A lysine closes the target's sequence, placing a positive charge beside a site made largely of loops and strands. The target is a cupin type-1 domain-containing protein from Deinococcus, and the binder is an antibody Fv.

Target sequence: MTLLPQTPRQTTETPNGNSVTALATPSLGATDISVIRQRQRPGGFNPPHFHDREELTVLLEGRVNVSVNGEQTTLEAGDTLLIPASVLHSIENTGDTDAQWLIVSAAGIRFFSEAGDEMHPGWAK

Starting design: VH: QVQLVQSGAEVKKPGASVKVSCKASGYYFTYYQIHWVRQAPGQGLEWMGYIVPRNGLTKYNEKFKGKATMTSDTSASTAYMELSSLRSDDTAVYYCARTPDSVGSLDYWGQGTTVTVSS VL: DIVMTQSPSTLSASVGDRVTITCKASQSIQTNLAWYQQKPGKAPKLLISDAEYLRSGVPSRFSGSGSGTEFTLTISSLQPDDFATYFCQQSQGDLFTFGQGTKLEIK

Folding the sequences together gives this model.
């Protein structure tokens, strides 16, 4: 049993208006499941990308517009979105308040740009 | 094929301004930030700041606030950096480079633009 | 600002040598570190992202490691094409900084 306290976790700030915090990842001792918290300021966005495994987006606060394989939908706080492996998706906060969600996935899930280039975000390790 | 193609070399007198362009191709311009990096002769790399083309947001290294102005034209897939009130110590090669938001590495670079400031 | 300090500033080595370049951050940057190679008159080239991941097309003799405040770039068997200047760069915050560079010279 390992307690993973919220503090003193480091947050990574990005130019696209995202604040990203690892809650449980391989580098924190997780072996099968990763949980990452992301906060997105008004006007923030995540450009289209995809993974080798499925991913859940659990919206905790605010609302966001999500594109999944070209289909648009709006998530409200309390919604959970299942994003299949290899499906291009993007997220944008077009509202006037912060949005916050959990990203739940397999540990070691891989990240790919829309062009198929693999990315290695430090906060997911 | 991702490319960043910069405008040609400039020779300027002290007090002038210069505007360097960086034309992007081979990717969706609004998905990536454009960063500007300076390299004075014989010196290392110095980060100047970035622009987010999607919304025009900029961030500057404090050293270059008031010296550099970064803009973009999304319809032309082009980023610009203007340097004002040029001095001889602004002589350098200026690079544009892009990065995805999720990883802060500069994965593609322009060829560089040499700006020479001499009296 | 996060200061990145590289050592050594200059490194002389022979073809076939194993070389190691270090980069220290003034505060934790987690793994938000990239390594670049620059040859004279050319733009820098990304070698390694996020401390350890080789960019596609970079020879496997290059490797990176580290987390927190201390990072290394290793070339396991130096080749003639590897004589260049190497820079580290942090992206922990929204202000990037480069190390001062390490010039790798042929002995």
């Amino acid at each position: 049993m390992t307690l993973l306290p919220q503090t003193p976790r480091q947050t990574t700030e990005t130019p696209n208006g995202n604040s990203v915090t690892a809650l449980a990842t391989p580098s924190l001792g997780a072996t099968d499941i990763s949980v990452i918290r992301q906060r997105q300021r008004p006007g923030g966005f995540n450009p289209p990308h995809f993974h080798d495994r499925e991913e859940l987006t659990v919206l905790l606060e605010g609302r966001v517009n999500v594109s999944v394989n070209g289909e648009q939908t709006t998530l409200e706080a309390g919604d959970t979105l299942l994003i299949p492996a290899s499906v291009l998706h993007s997220i944008e906060n077009t509202g006037d308040t912060d949005a916050q969600w959990l990203i739940v996935s397999a540990a070691g899930i891989r990240f790919f740009s829309e062009a198929g280039d693999e990315m290695h975000p430090g906060w997911a390790k | 094929q991702v490319q960043l193609v910069q405008s040609g070399a400039e020779v300027k007198k002290p007090g002038a301004s210069v505007k360097v362009s960086c034309k992007a191709s081979g990717y969706y311009f609004t998905y990536y930030q454009i960063h500007w990096v300076r390299q004075a002769p014989g010196q290392g790399l110095e980060w100047m700041g970035y622009i987010v083309p999607r919304n025009g947001l900029t961030k500057y290294n404090e050293k270059f606030k008031g010296k550099a102005t970064m803009t973009s034209d999304t319809s032309a897939s082009t980023a610009y950096m203007e340097l004002s009130s040029l001095r001889s110590d602004d002589t350098a090669v200026y690079y544009c480079a892009r990065t995805p938001d999720s990883v802060g590495s500069l994965d593609y670079w322009g060829q560089g633009t040499t700006v020479t400031v001499s009296s | 600002d996060i200061v990145m300090t590289q050592s050594p500033s200059t490194l002389s080595a022979s073809v076939g040598d194993r070389v190691t370049i270090t980069c220290k951050a003034s505060q934790s940057i987690q793994t938000n570190l990239a390594w670049y190679q620059q040859k004279p008159g050319k733009a820098p080239k990304l070698l390694i992202s996020d401390a350890e991941y080789l960019r596609s097309g970079v020879p496997s003799r290059f490797s990176g490691s580290g987390s927190g405040t201390e990072f290394t770039l290793t070339i396991s068997s130096l080749q003639p094409d590897d004589f260049a200047t190497y820079f580290c760069q942090q992206s922990q915050g929204d202000l990037f900084t480069f190390g001062q560079g390490t010039k790798l010279e042929i002995k």

All structures and binding effects here are computed predictions, with no experiment behind them. Antibody residues are marked HC (heavy chain) or LC (light chain) and numbered sequentially along each chain; unmarked residues belong to the target.

## Design 1

HC Tyr31 rests against Pro47, Pro48 and Glu114. What does HC Tyr31Ile do to the starting design?

It is expected to hurt. Isoleucine reaches only Pro48, suggesting that tyrosine's flat ring fits this proline surface better than a branched aliphatic side chain.

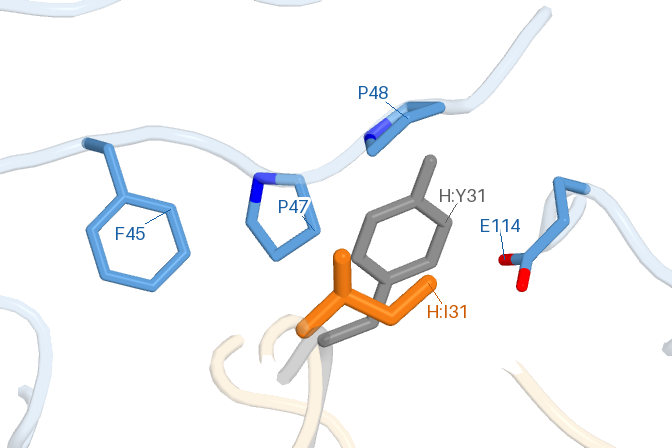
HC Tyr31Ile, with the old side chain gray, the new one orange, and target Phe45, Pro47, Pro48 and Glu114 blue. These views use one predicted model apiece and draw its polar contacts as dashes; the discussion ignores those that don't recur across predictions.

## Design 2

HC Asp101 hydrogen-bonds to Thr14, Asn18 and the Asn16 backbone. What if HC Asp101Gln accompanies HC Tyr31Trp at the proline pair?

The predicted effect is strongly negative. Glutamine leaves those bonds for contact with Pro47, while tryptophan trades Glu114 for Phe45. The lost polar network is a likely cause, though either replacement could contribute.

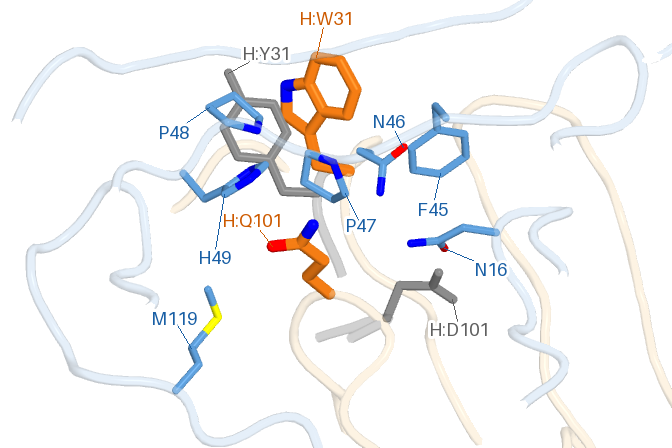
HC Asp101Gln and HC Tyr31Trp near Asn16, Phe45, Pro47 and Pro48.

## Design 3

LC Thr31 only grazes Gly122 and Lys125. How does LC Thr31Gln fare with HC Asp101Leu, which replaces the partner of Thr14, Asn16 and Asn18?

This pair is expected to hurt badly. Glutamine bonds to Lys125, but LC Asp50 loses its salt bridge there. Leucine lies against Pro47, His49 and Met119, and such nonpolar contact probably cannot repay aspartate's hydrogen bonds.

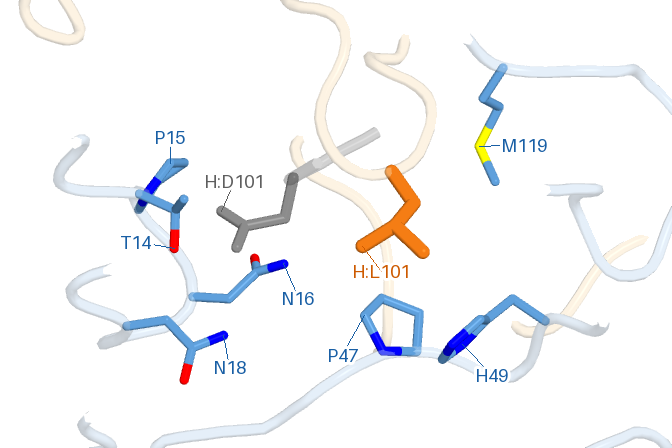
HC Asp101Leu among Thr14, Asn16, Asn18, Pro47, His49 and Met119.

## Design 4

HC Leu57 brushes Pro15, and LC Glu52 forms a salt bridge with Lys125. What follows from HC Leu57Tyr with LC Glu52Asp?

The predicted effect is positive, and both are carried forward. Tyrosine still only brushes Pro15. Aspartate keeps the bridge, and Lys125 now lies against LC Asp50 instead of LC Tyr53. The shorter acid may seat the lysine better, but neither replacement is tested alone.

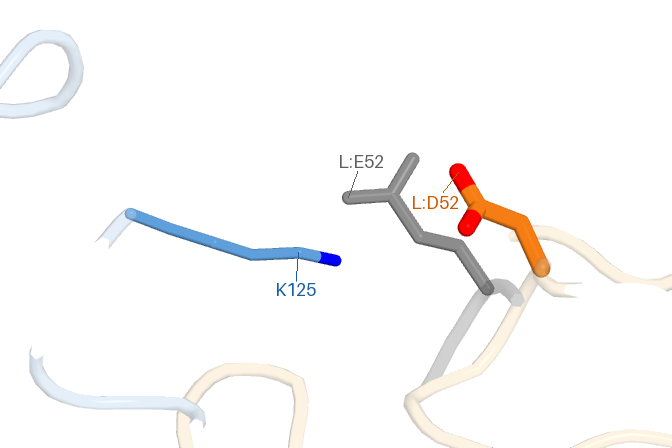
LC Glu52Asp beside Lys125.

## Design 5

In the best design so far, HC Val103 contacts Met119. What is the effect of HC Val103Glu?

It is expected to help, and it is kept. Glutamate lies along Met119 and His120 and hydrogen-bonds to the His120 backbone. Its methylene groups probably preserve the packing while its carboxylate adds a polar anchor.

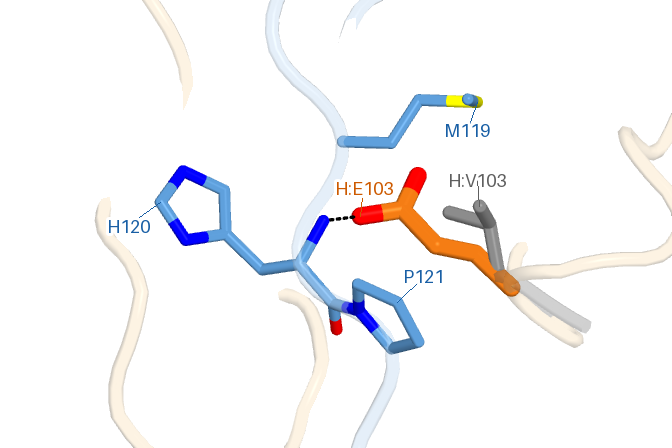
HC Val103Glu with Met119, His120 and Pro121.

## Design 6

LC Asp52 pairs with Lys125, while LC Tyr53 touches and hydrogen-bonds to His120. How do LC Asp52Trp and LC Tyr53Ser compare?

Together they have a large negative predicted effect. Serine retains the His120 contacts, but tryptophan finds no stable partner, and the antibody shifts on the target. Losing the salt bridge plausibly matters, as may losing the tyrosine ring.

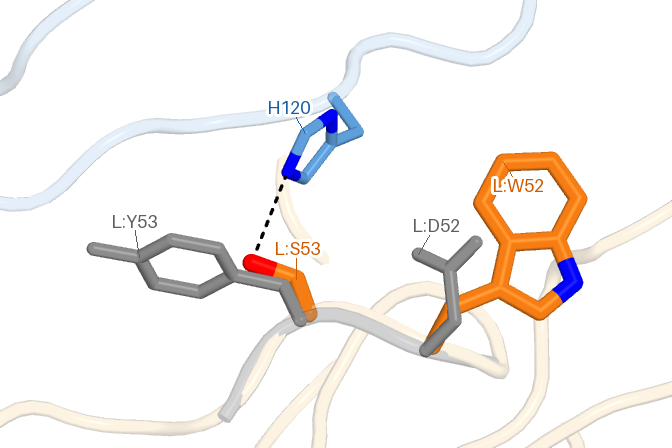
LC Tyr53Ser and LC Asp52Trp with His120, the old binder overlaid on the new pose.

## Design 7

HC Asp101 engages Thr14, Asn16 and Asn18, and HC Glu103 engages Met119 and His120. What happens with HC Asp101Arg and HC Glu103Gly?

They are expected to hurt greatly. Arginine reaches the Pro47 and Pro48 backbone and forms a salt bridge with Glu114, while glycine makes no lasting contact. The new bonds apparently fail to replace the anchoring by the acids.

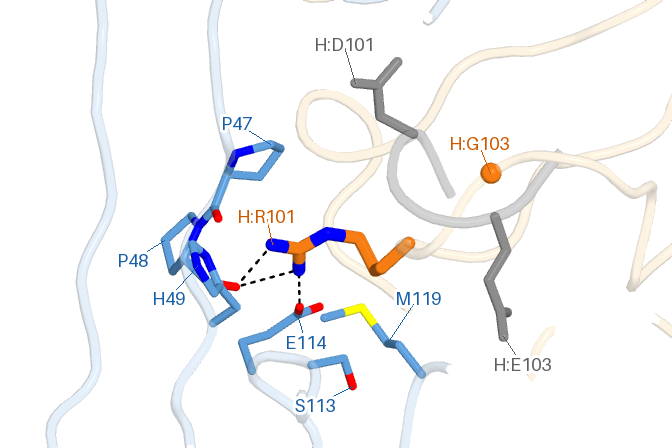
HC Asp101Arg and HC Glu103Gly with Pro47, Pro48, Glu114 and Met119, the old binder overlaid on the new pose.

## Design 8

HC Tyr50 sits against Pro15, and HC Ser102 against Pro121. Where do HC Tyr50Gln and HC Ser102Arg lead?

The predicted effect is sharply negative. Glutamine bonds to the Pro15 backbone, and arginine bonds to His49 and contacts Trp123. However, HC Asp101 loses its Thr14 bond, and HC Val52 leaves Pro15 and Phe45. Accommodating the bulky arginine may displace these contacts, although its effect is not isolated.

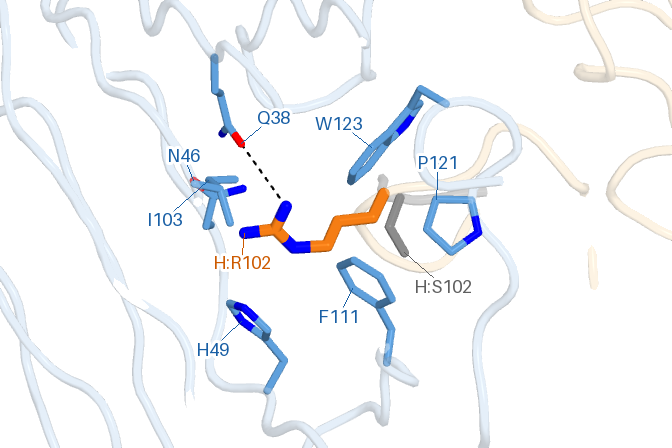
HC Ser102Arg near His49, Pro121 and Trp123.

## Design 9

HC Gln33 touches Pro15 and hydrogen-bonds to Asn16; LC Gly93 scarcely meets Glu13. What comes of HC Gln33Ser with LC Gly93Thr?

The pair is expected to help, giving a new best design so far. Both new residues make only faint contact, but HC Tyr50 gains a bond to the Pro15 backbone and LC Thr31 meets Lys125. Neighbours may settle better, since the direct contacts do not explain the gain.

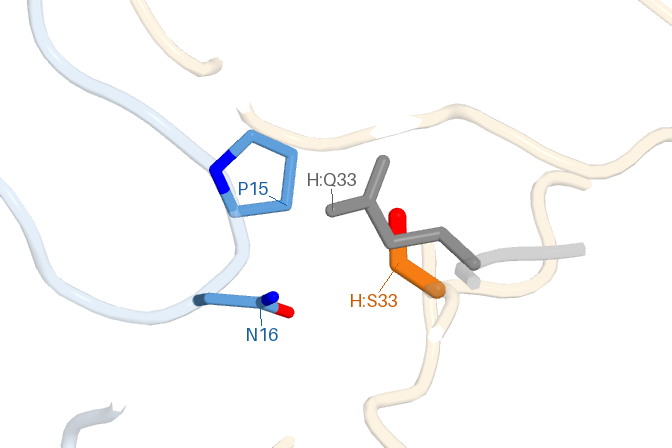
HC Gln33Ser beside Pro15 and Asn16.

## Design 10

HC Tyr28 leans on Glu114, and HC Glu103 holds Met119 and the His120 backbone. What do HC Tyr28Thr and HC Glu103Asp change?

Predicted binding stays about level, and neither is kept. Both shorter residues largely lose contact. Meanwhile, the HC Tyr31 backbone bonds to Asn16 and HC Ser102 meets Met119, which may compensate.

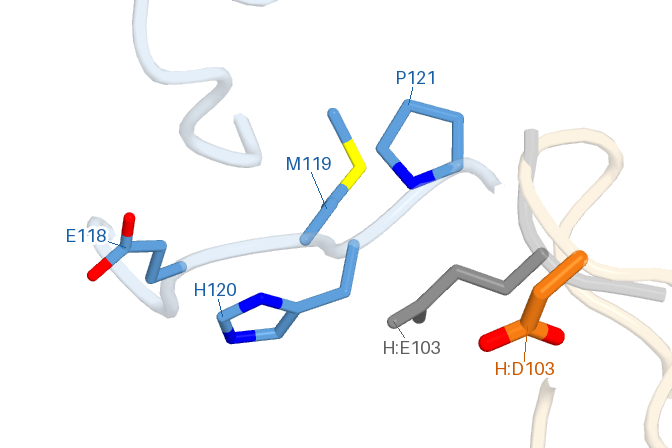
HC Glu103Asp near Met119, His120 and Pro121.

## Design 11

HC Tyr31 covers Pro47, Pro48 and Glu114, and LC Gln92 bonds to the backbone of Thr11 and Glu13. How do HC Tyr31Leu and LC Gln92Leu perform?

Their predicted effect is negative. HC Leu31 keeps the same partners, though perhaps with a poorer fit than the ring. LC Leu92 contacts Gln10 but loses the Thr11 bond, and LC Gln30 and LC Tyr53 also lose hydrogen bonds. Either replacement could be responsible.

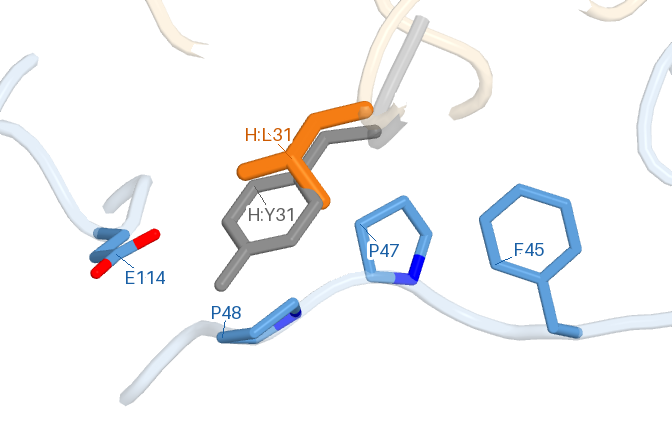
HC Tyr31Leu with Phe45, Pro47, Pro48 and Glu114.

## Design 12

HC Glu103 reaches the backbone of His120, and LC Gln92 that of Thr11. What if HC Glu103Asp and LC Gln92Asn shorten both?

Little change is expected, so the best design so far stands. Both bonds disappear, but LC Gln30 takes over at Thr11 and HC Ser102 contacts Met119. Neighbours seem able to cover these losses.

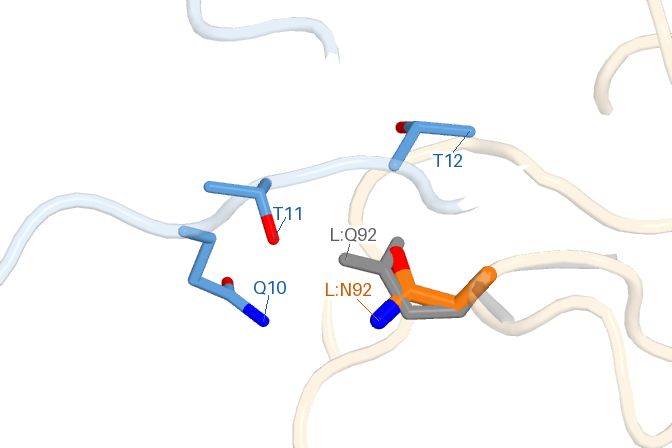
LC Gln92Asn beside Gln10, Thr11 and Thr12.

## Design 13

LC Gln30 touches Gln10 and bonds to Thr12, while LC Asp50 forms a salt bridge with Lys125. What results from LC Gln30His with LC Asp50Met?

The predicted effect is roughly neutral, and neither is adopted. Histidine keeps only the Gln10 contact. Methionine gives up the bridge but retains a backbone bond to Lys125 and settles against His120, possibly offsetting the loss.

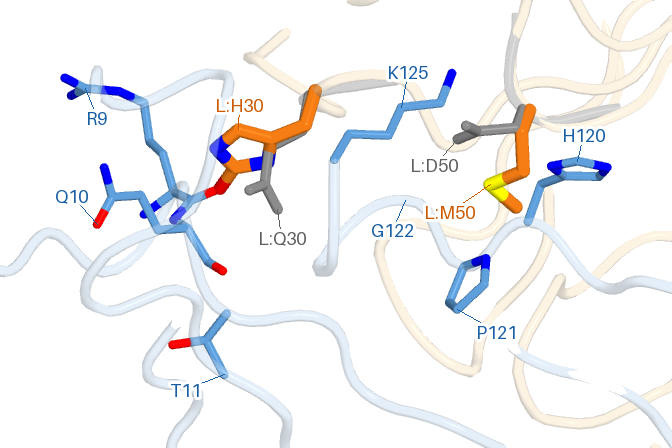
LC Asp50Met and LC Gln30His with Gln10, His120 and Lys125.

## Design 14

HC Tyr31 spans the proline pair and Glu114, and LC Asp52 pairs with Lys125. What do HC Tyr31Pro and LC Asp52Lys bring?

They are expected to hurt severely. Proline contacts Phe45, Pro47 and Pro48 and bonds through its backbone to Asn16, but misses Glu114. The new lysine has no steady partner and may be repelled by Lys125. Both the lost ring and the reversed charge could contribute.

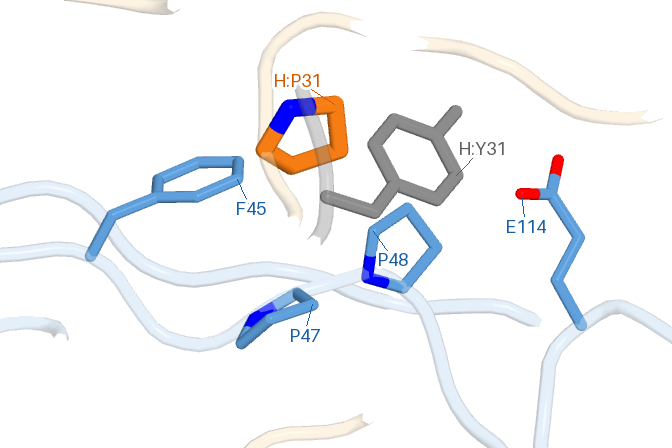
HC Tyr31Pro near Phe45, Pro47, Pro48 and Glu114.

## Design 15

LC Gln30 contacts Gln10 and bonds to Thr12, while LC Thr93 skims Glu13. How does the design respond to LC Gln30Asp and LC Thr93Val?

They are expected neither to help nor to hurt appreciably, and are left out. Aspartate keeps Gln10 but loses the Thr12 bond, and valine still skims Glu13. That bond and threonine's hydroxyl both appear dispensable.

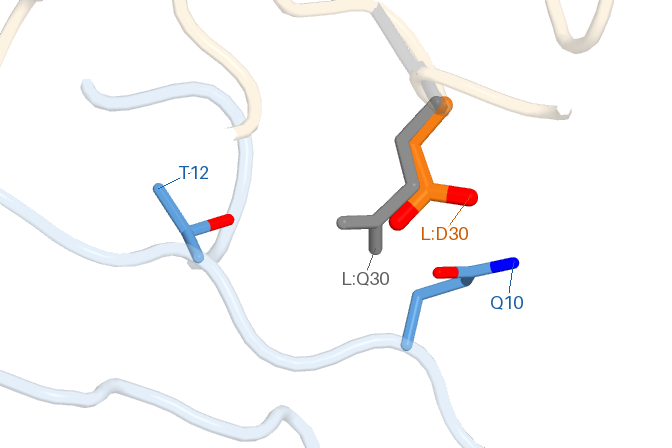
LC Gln30Asp beside Gln10 and Thr12.

## What the target wants

Design 9 is the best overall, with a large positive predicted effect relative to the start. It carries HC Gln33Ser, HC Leu57Tyr, HC Val103Glu, LC Glu52Asp and LC Gly93Thr.

Final design: VH: QVQLVQSGAEVKKPGASVKVSCKASGYYFTYYSIHWVRQAPGQGLEWMGYIVPRNGYTKYNEKFKGKATMTSDTSASTAYMELSSLRSDDTAVYYCARTPDSEGSLDYWGQGTTVTVSS VL: DIVMTQSPSTLSASVGDRVTITCKASQSIQTNLAWYQQKPGKAPKLLISDADYLRSGVPSRFSGSGSGTEFTLTISSLQPDDFATYFCQQSQTDLFTFGQGTKLEIK

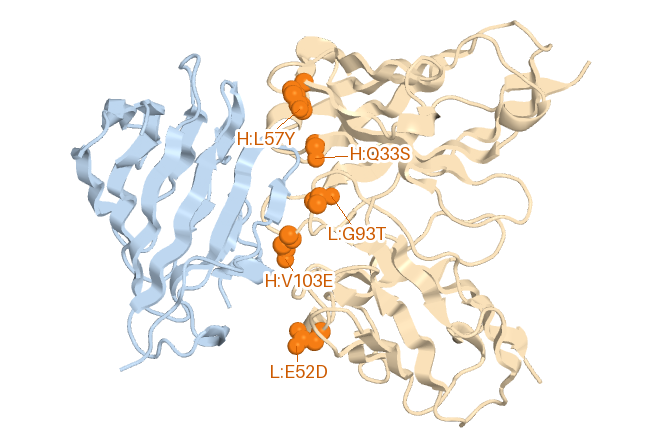
The final complex, with the target pale blue, the binder pale orange and side chains that differ from the start as orange spheres.

The predictions favor a short acid at HC 101 for Thr14, Asn16 and Asn18, tyrosine at HC 31 over Pro47 and Pro48, and an acid at LC 52 facing Lys125. At HC 103 they prefer glutamate, which reaches the His120 backbone, to valine, though aspartate is tolerated in the pairs tried.

In the final model, HC Tyr50 covers Pro15, HC Val52 and HC Arg54 meet Phe45, and HC Arg54 also pairs with Glu92. HC Tyr57 rests on Arg41, and LC Tyr53 on His120. There appears to be more freedom at HC 28, LC 30, LC 50 and LC 93.

The predictions argue against aliphatic residues at HC 31, larger ones at HC 101, arginine at HC 102, and tryptophan or lysine at LC 52, although most of this evidence comes from paired replacements. They favor preserving the hydrogen bonds around Asn16 and Asn18 made by HC Asp101 over adding contacts at their expense.